# Designing a minibinder for a DUF4224 protein

The target is a DUF4224 domain-containing protein from Betaproteobacteria, and the sequence used here may be just one domain of it.

Target sequence: MSTPIFLTNDEISHLTARKNKGAQIDALRRMGLPFFVNATGHPVVTRAAIEGGFKARQEAANVWTPQVLKTA

The binder is a largely helical miniprotein of 94 residues, which starts as: SSRRFRRKVDELLKLMRRKGVSKRVIRIYERLGRIVLKAGDAQIMIVFAIALEYIIDKFSNGKLSEKELLDAARQMVDAFRKHFPGVPVDPFNN

Here is the predicted structure of the unmutated complex.
Amino acid sequence: MSTPIFLTNDEISHLTARKNKGAQIDALRRMGLPFFVNATGHPVVTRAAIEGGFKARQEAANVWTPQVLKTA
Amino acid sequence: SSRRFRRKVDELLKLMRRKGVSKRVIRIYERLGRIVLKAGDAQIMIVFAIALEYIIDKFSNGKLSEKELLDAARQMVDAFRKHFPGVPVDPFNN
Repeated sequence: MSTPIFLTNDEISHLTARKNKGAQIDALRRMGLPFFVNATGHPVVTRAAIEGGFKARQEAANVWTPQVLKTA
Repeated sequence: SSRRFRRKVDELLKLMRRKGVSKRVIRIYERLGRIVLKAGDAQIMIVFAIALEYIIDKFSNGKLSEKELLDAARQMVDAFRKHFPGVPVDPFNN
């Protein structure tokens, strides 16, 4: 297995839809994803957090069907 | 958060010893664990605990080689050193 355990800059840009590191950090914080900021101000995120967090958000989105709103 | 990180370090160390991983790789992870705990940064410990959890899962299932364990340690050390560039921490040189 040769996959990096941390996301690349390009992957973080894709994930957050932001190129600015400050905006990326704000987006990661809003997503509730665990990260830390290195000395150059760039966010560091594990790939595993995306796999687990993305799966959890996918499950929550599926459960968060607005059934109550449909019956109202 | 330091308890979660410490637990995952101990879990990986035990697994590596059980599987006969070289003492060099085991010592690198021991040193990395101590350095991260000494730094006391909760966010780094959370992120690194998640990384260790992934490593434990893949290694326990035979999906990670000893070479890949070493490569993973290098990635973690590099990420840590970029956050704390003034700290004399190099698990590979001790």

The site on the target draws on an N-terminal loop (S2 to F6), a strand with its flanking loop residues (P34 to A39), and a stretch running from V44 through T46 to the helical A48 and A49. It offers a mixture of nonpolar side chains, small polar ones and backbone groups.

All structures and outcomes here are computed, so statements about binding reflect the predicted quality of the interface and have not been tested by experiment. Each step makes one or more swaps in the parent, the best design so far. Swaps always refer to binder residues. The first parent is the starting design, which the model cannot place reliably on the target.

## Binder helices 3 and 4

Step 1 makes Q75F and K82S, both in helix 4, and the design ranks worse. An amide becomes an aromatic ring, and a long, positive side chain becomes a small hydroxyl. Neither parent nor variant has a dependable position on the target, so contacts cannot explain the loss. Both swaps are dropped.

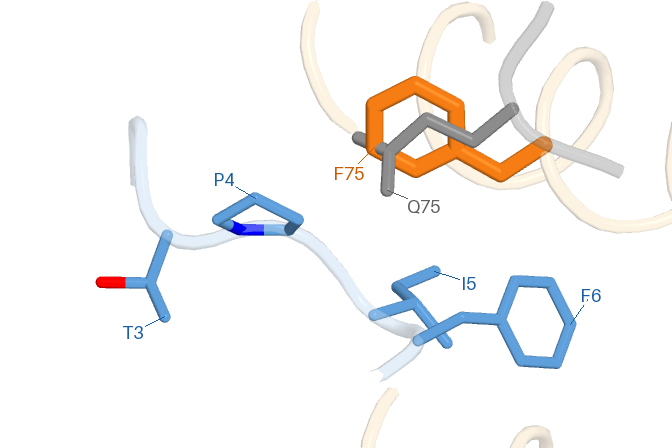
Q75F with target T3, P4, I5 and F6, showing the old side chain in gray, the new one in orange and the target's residues in blue. The close-ups each come from a single predicted structure, whose polar contacts are dashed; the description keeps to bonds found in a majority of the models.

Step 2 pairs V47I in helix 3 with E68Q in helix 4, and the result is less likely to bind, by the model. These are modest changes, one adding a carbon to a branched side chain and the other removing a negative charge. The binding mode remains uncertain, neither swap can be singled out, and the parent stays.

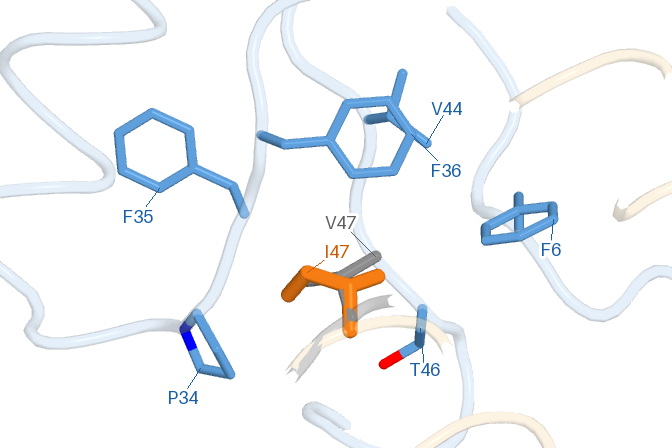
V47I with target F6, P34, F35, F36, V44 and T46.

Step 3 combines Q43S in helix 3, D71S in helix 4 and P91V in a loop near the C-terminus, and it ranks about the same. Shortening an amide, removing an acid and replacing a rigid proline still leave the binder without a settled placement. None of the swaps is kept.

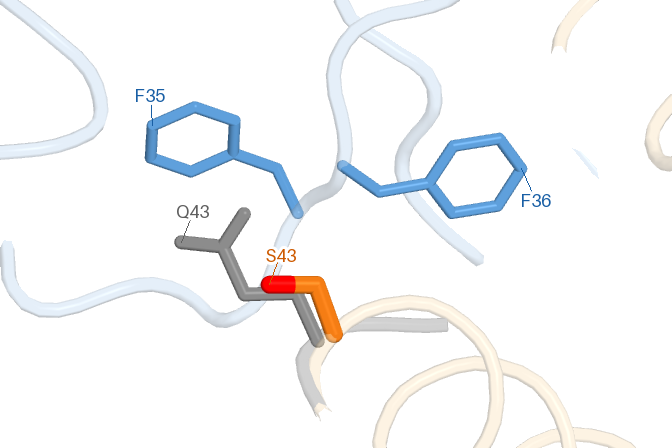
Q43S with target F35 and F36.

Step 4 introduces F48I in helix 3 and Q75I in helix 4, and predicted affinity decreases. Isoleucine replaces a broad aromatic ring at one position and a hydrogen-bonding group at the other. Either loss could matter, but the modelled complex is too uncertain to say. The variant is discarded.

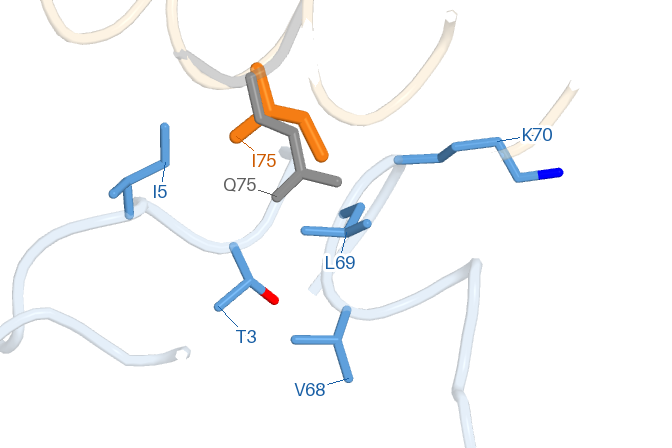
Q75I with target T3, I5, V68, L69 and K70, with the old binder overlaid on the new pose.

Step 5 tries E68R with Q75F, a pair that is predicted to be harmful. Helix 4 undergoes a charge reversal and again receives a phenylalanine, yet no reliable interface emerges. The starting design remains the parent.

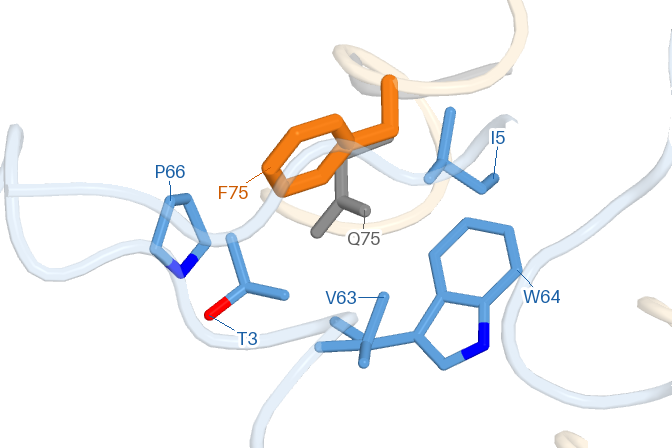
Q75F with target T3, I5, V63, W64 and P66, with the old binder superimposed on the new pose.

Step 6 makes E68F and A72M, which together are predicted to be harmless, though they bring no gain. The positions lie about a turn apart on helix 4, so the swaps put nonpolar bulk along one face. That added surface is not enough to define a binding mode, and it is not carried forward.

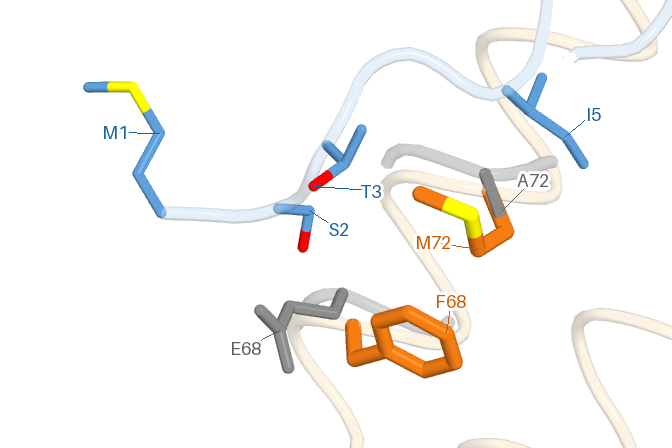
A72M and E68F with target M1, S2, T3 and I5.

Step 7 couples Y54N in helix 3 with Q75V in helix 4, and the design ranks worse. A large aromatic residue becomes a small amide, while an amide becomes a branched hydrocarbon. Both newcomers suit helices less well than the residues they replace, which is one possible cost, but there are no trustworthy contacts to consult. The parent is unchanged.

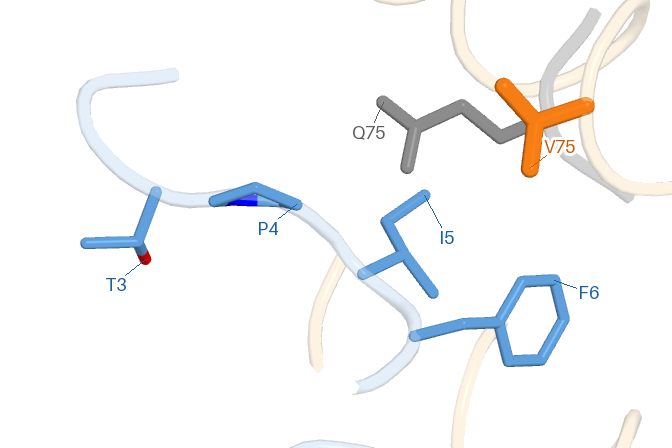
Q75V with target T3, P4, I5 and F6.

Step 8 brings together V47I, A51V and Q75E, and predicted affinity decreases. Two side chains on helix 3 grow and helix 4 gains an acid. Placement is still unresolved, and the swaps are dropped.

Every variant that replaces binder Q75 has now ranked worse, whether the replacement is aromatic, aliphatic or acidic. This suggests that the glutamine is useful, perhaps because its side chain can donate a hydrogen bond. Each of those variants also carries another swap, however, so the case is circumstantial.

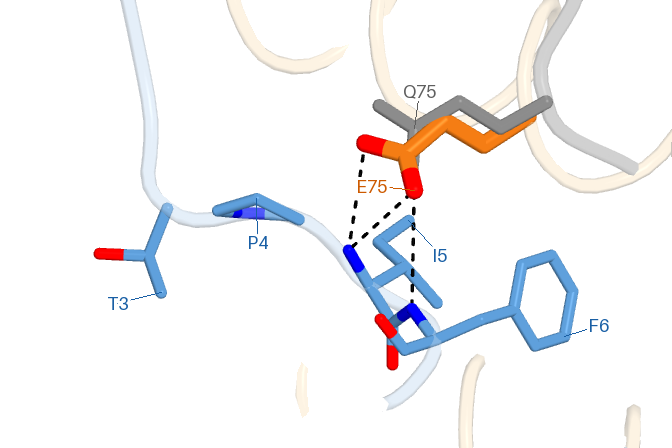
Q75E with target T3, P4, I5 and F6.

## Helix 3 and the target's strand

Step 9 makes Q43S, I44V and E53Q, all in helix 3, and the design is more likely to bind, by the model. For the first time the complex has a well-defined arrangement. Binder S43 and V44 both rest against target F36, while Q53 makes no consistent contact.

Smaller side chains may let the start of the helix fit around the target's aromatic ring, and removing the charge at position 53 may help indirectly. Q43S brought no gain with different partners in step 3, so the credit belongs to the combination. This variant becomes the parent.

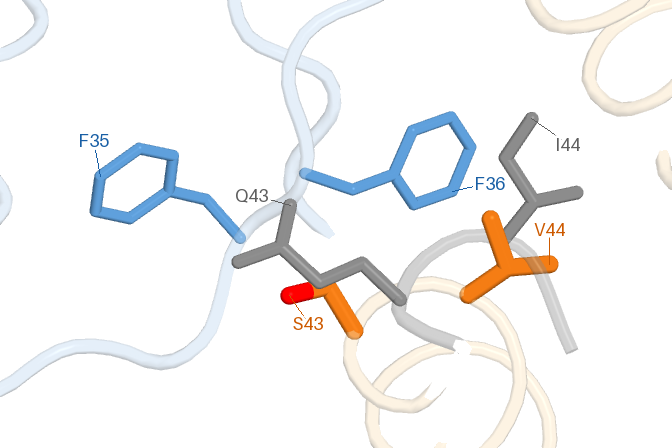
Q43S and I44V with target F35 and F36.

Step 10 tests I50V alone, further along helix 3, and predicted affinity is essentially unchanged. The isoleucine lies against target P34, whereas the shorter valine meets target T46. One small packing contact appears to substitute for another, suggesting some latitude in size here. The parent keeps I50.

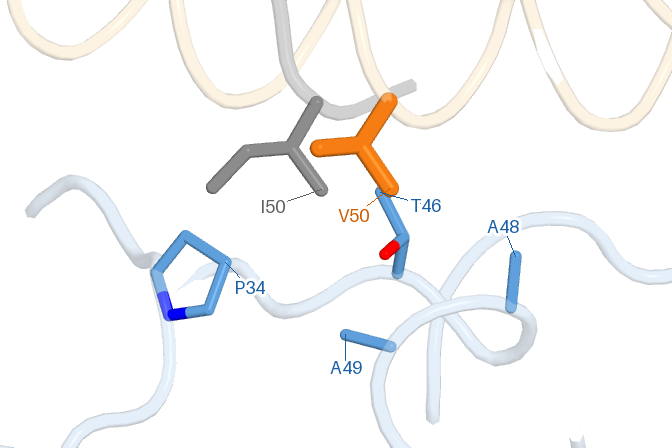
I50V with target P34, T46, A48 and A49.

Step 11 combines V47A and D71P, which are predicted to destabilize the complex severely. In the parent, V47 nestles against target F35 and F36, and D71 touches target S2. The variant can no longer be placed with confidence.

Alanine removes the branched carbons that meet the two phenylalanines. Proline lacks a backbone NH and may distort helix 4. Either change could account for the loss, and both are rejected.

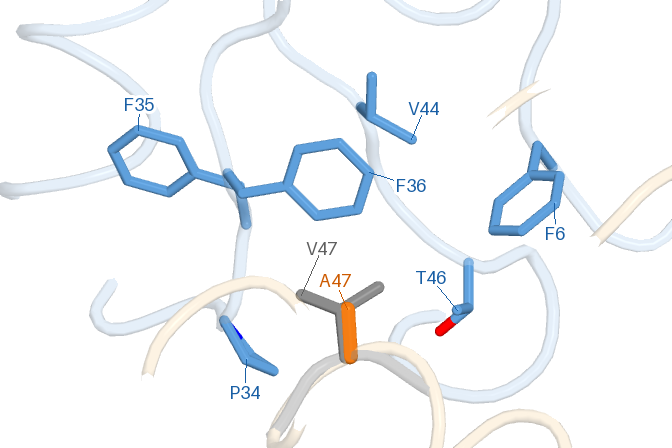
V47A with target F6, P34, F35, F36, V44 and T46, with the variant overlaid on the parent's pose.

## The ends and middle of helix 3

Step 12 makes D41T, in the loop before helix 3, and N61K, at that helix's far end, and the design ranks better. Neither position holds a steady contact with the target before or after, so direct contacts do not explain the gain. The pair makes the binder more positive and might also affect the helix ends. Both swaps pass into the new parent.

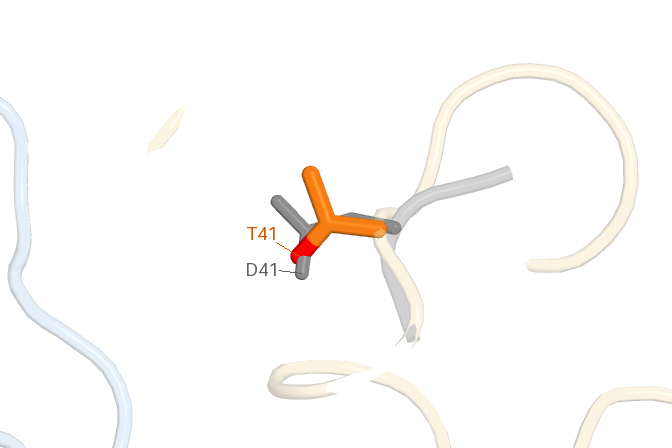
D41T, with the old binder overlaid on the new pose and no target residue near enough to draw.

Step 13 makes the single swap V47Q, and predicted affinity decreases sharply. The valine's contacts with target F35 and F36 give way to a complex with no dependable arrangement. A longer, polar side chain probably fits poorly against this aromatic patch, where its amide would shed water with little in return.

This time position 47 is isolated as the cause. The result also makes it plausible that V47A contributed to the loss in step 11. The parent retains its valine.

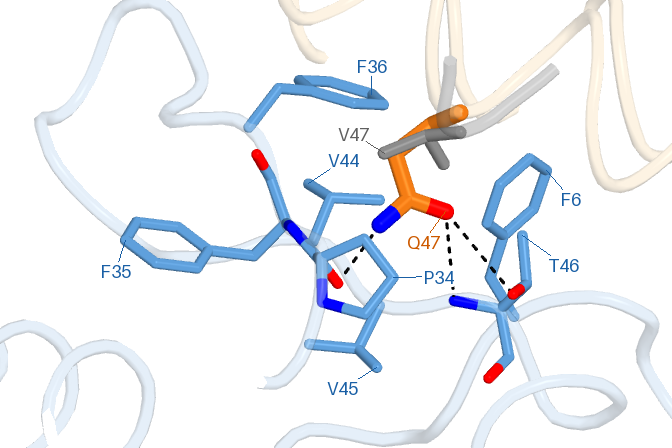
V47Q with target F6, P34, F35, F36, V44, V45 and T46.

## Helix 4 and the surroundings of the interface

Step 14 makes S2A in the binder's first helix, and the design ranks about level with the parent. Neither residue engages the target in a sustained way. Elsewhere, binder I50 picks up contacts with target A48 and A49, a reminder that extra contacts in a model need not mean a better design. The swap is not kept.

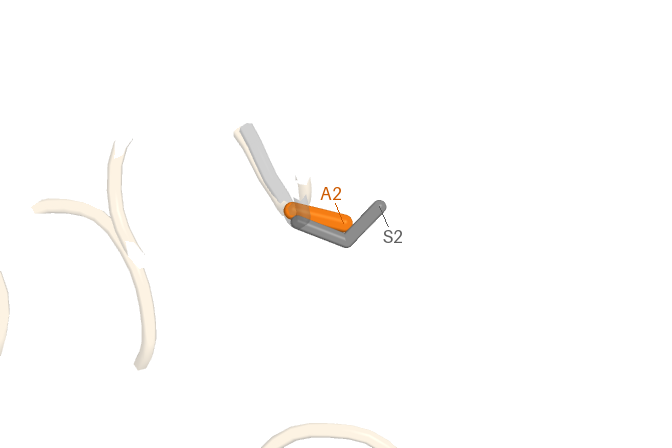
Binder swap S2A, with no target residue close enough to show.

Step 15 introduces D71H and H83Y in helix 4, and the pair is predicted to stabilize the complex. Binder H71 touches target S2, as the aspartate did, and adds a hydrogen bond to it. Binder Y83 preserves the histidine's packing against target F36 and N38 but gives up its hydrogen bond to the backbone of target V37. Binder E68 also comes into contact with target S2.

A closer hold on the target's N-terminal loop may be responsible, or the larger ring may suit target F36 better. The two effects cannot be separated, and both swaps are carried forward.

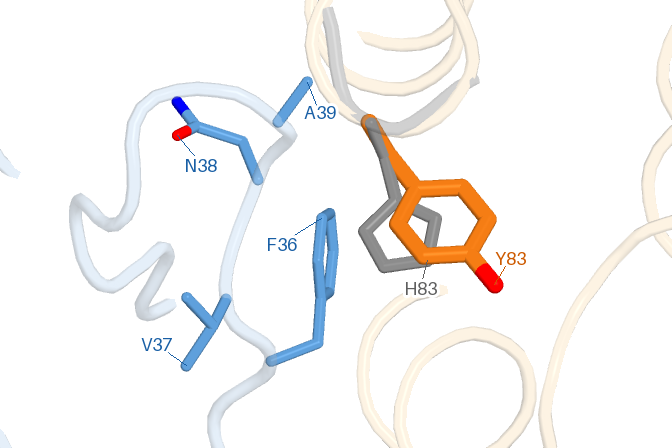
H83Y with target F36, V37, N38 and A39.

## Helix 3 and its adjoining loops

Step 16 tries S43T with V44P, and the design is far less likely to bind, by the model. Both parent residues lean on target F36, whereas the variant has no reliable placement. Threonine adds a branch where space may be tight, and proline constrains the backbone near the start of the helix. Either could disturb the fit around the ring, and neither is kept.

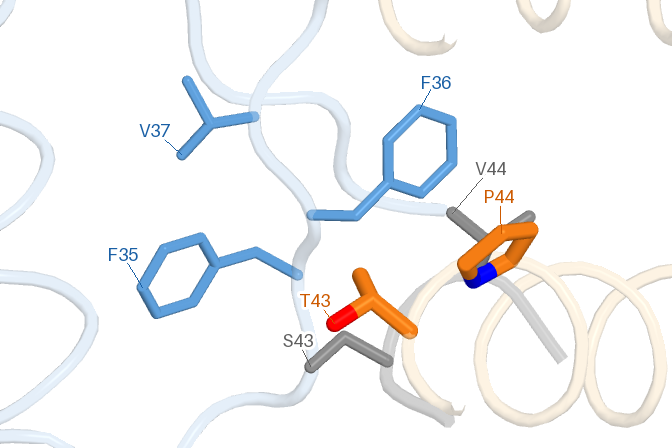
S43T and V44P with target F35, F36 and V37, with the variant superimposed on the parent's pose.

Step 17 makes K63E in the loop between helices 3 and 4, and it is predicted to be helpful. Neither lysine nor glutamate has a persistent partner on the target, and the contact between binder E68 and target S2 disappears. The contacts therefore leave the gain unexplained, although the charge reversal might favor the loop's conformation or alter longer-range electrostatics. The swap is kept.

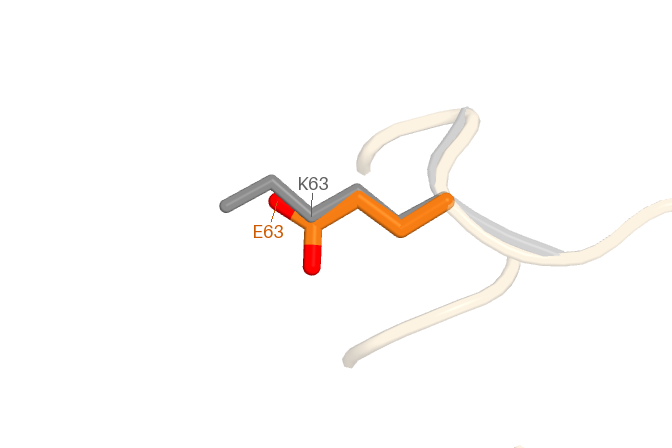
K63E, with the old binder overlaid on the new pose and no target residue within drawing range.

## The whole interface

The design from step 17 is the best overall. It carries D41T, Q43S, I44V, E53Q, N61K, K63E, D71H and H83Y, ranks far better than the start, and has a confidently predicted interface.

Final sequence: SSRRFRRKVDELLKLMRRKGVSKRVIRIYERLGRIVLKAGTASVMIVFAIALQYIIDKFSKGELSEKELLHAARQMVDAFRKYFPGVPVDPFNN

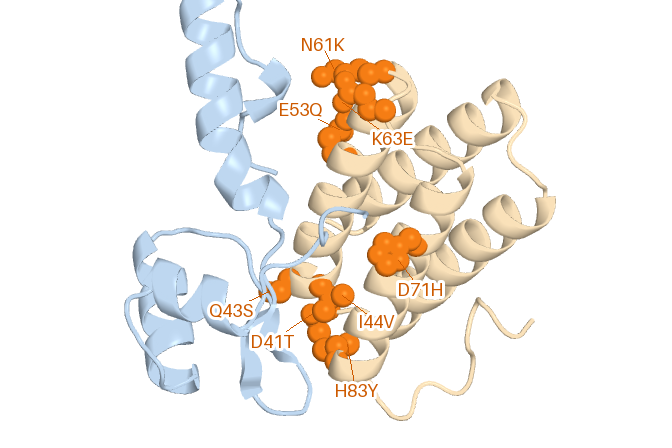
The whole final complex, with the target in pale blue, the binder in pale orange and the side chains that differ from the start as orange spheres.

The predictions favor a binder that surrounds target F36, using positions 43, 44, 47 and 48 of helix 3 and position 83 of helix 4. The clearest preference is for a compact, branched, nonpolar residue at 47, where valine meets both target F35 and F36. Small residues serve at 43 and 44, with serine and valine favored as part of a combination. Aromatic rings complete the patch, as binder F48 bridges target F6 and F36, and binder Y83 lies against target F36 and N38. Further along helix 3, I50 meets target P34 and T46, with valine about as good there, and binder Y54 reaches target A48.

Along the target's N-terminal loop, the favored design mixes polar and nonpolar residues. Binder Q75 rests against target I5 and forms a hydrogen bond to its backbone, which is consistent with the poor showing of its replacements. Binder M76 and A79 cover target F6. Binder H71 touches target S2, although the hydrogen bond seen in step 15 is absent from the final model. At the other end of helix 4, binder K82 makes a backbone-to-backbone hydrogen bond with target A39, which binder P85 also touches.

The predictions argue against a long polar residue at 47. More tentatively, because those swaps came in combinations, they also argue against alanine at 47, proline at 44 or 71, and the loss of F48, Y54 or Q75. Away from the contact surface they favor glutamate at 63 and the pairing of T41 with K61, so positions that do not touch the target also deserve attention.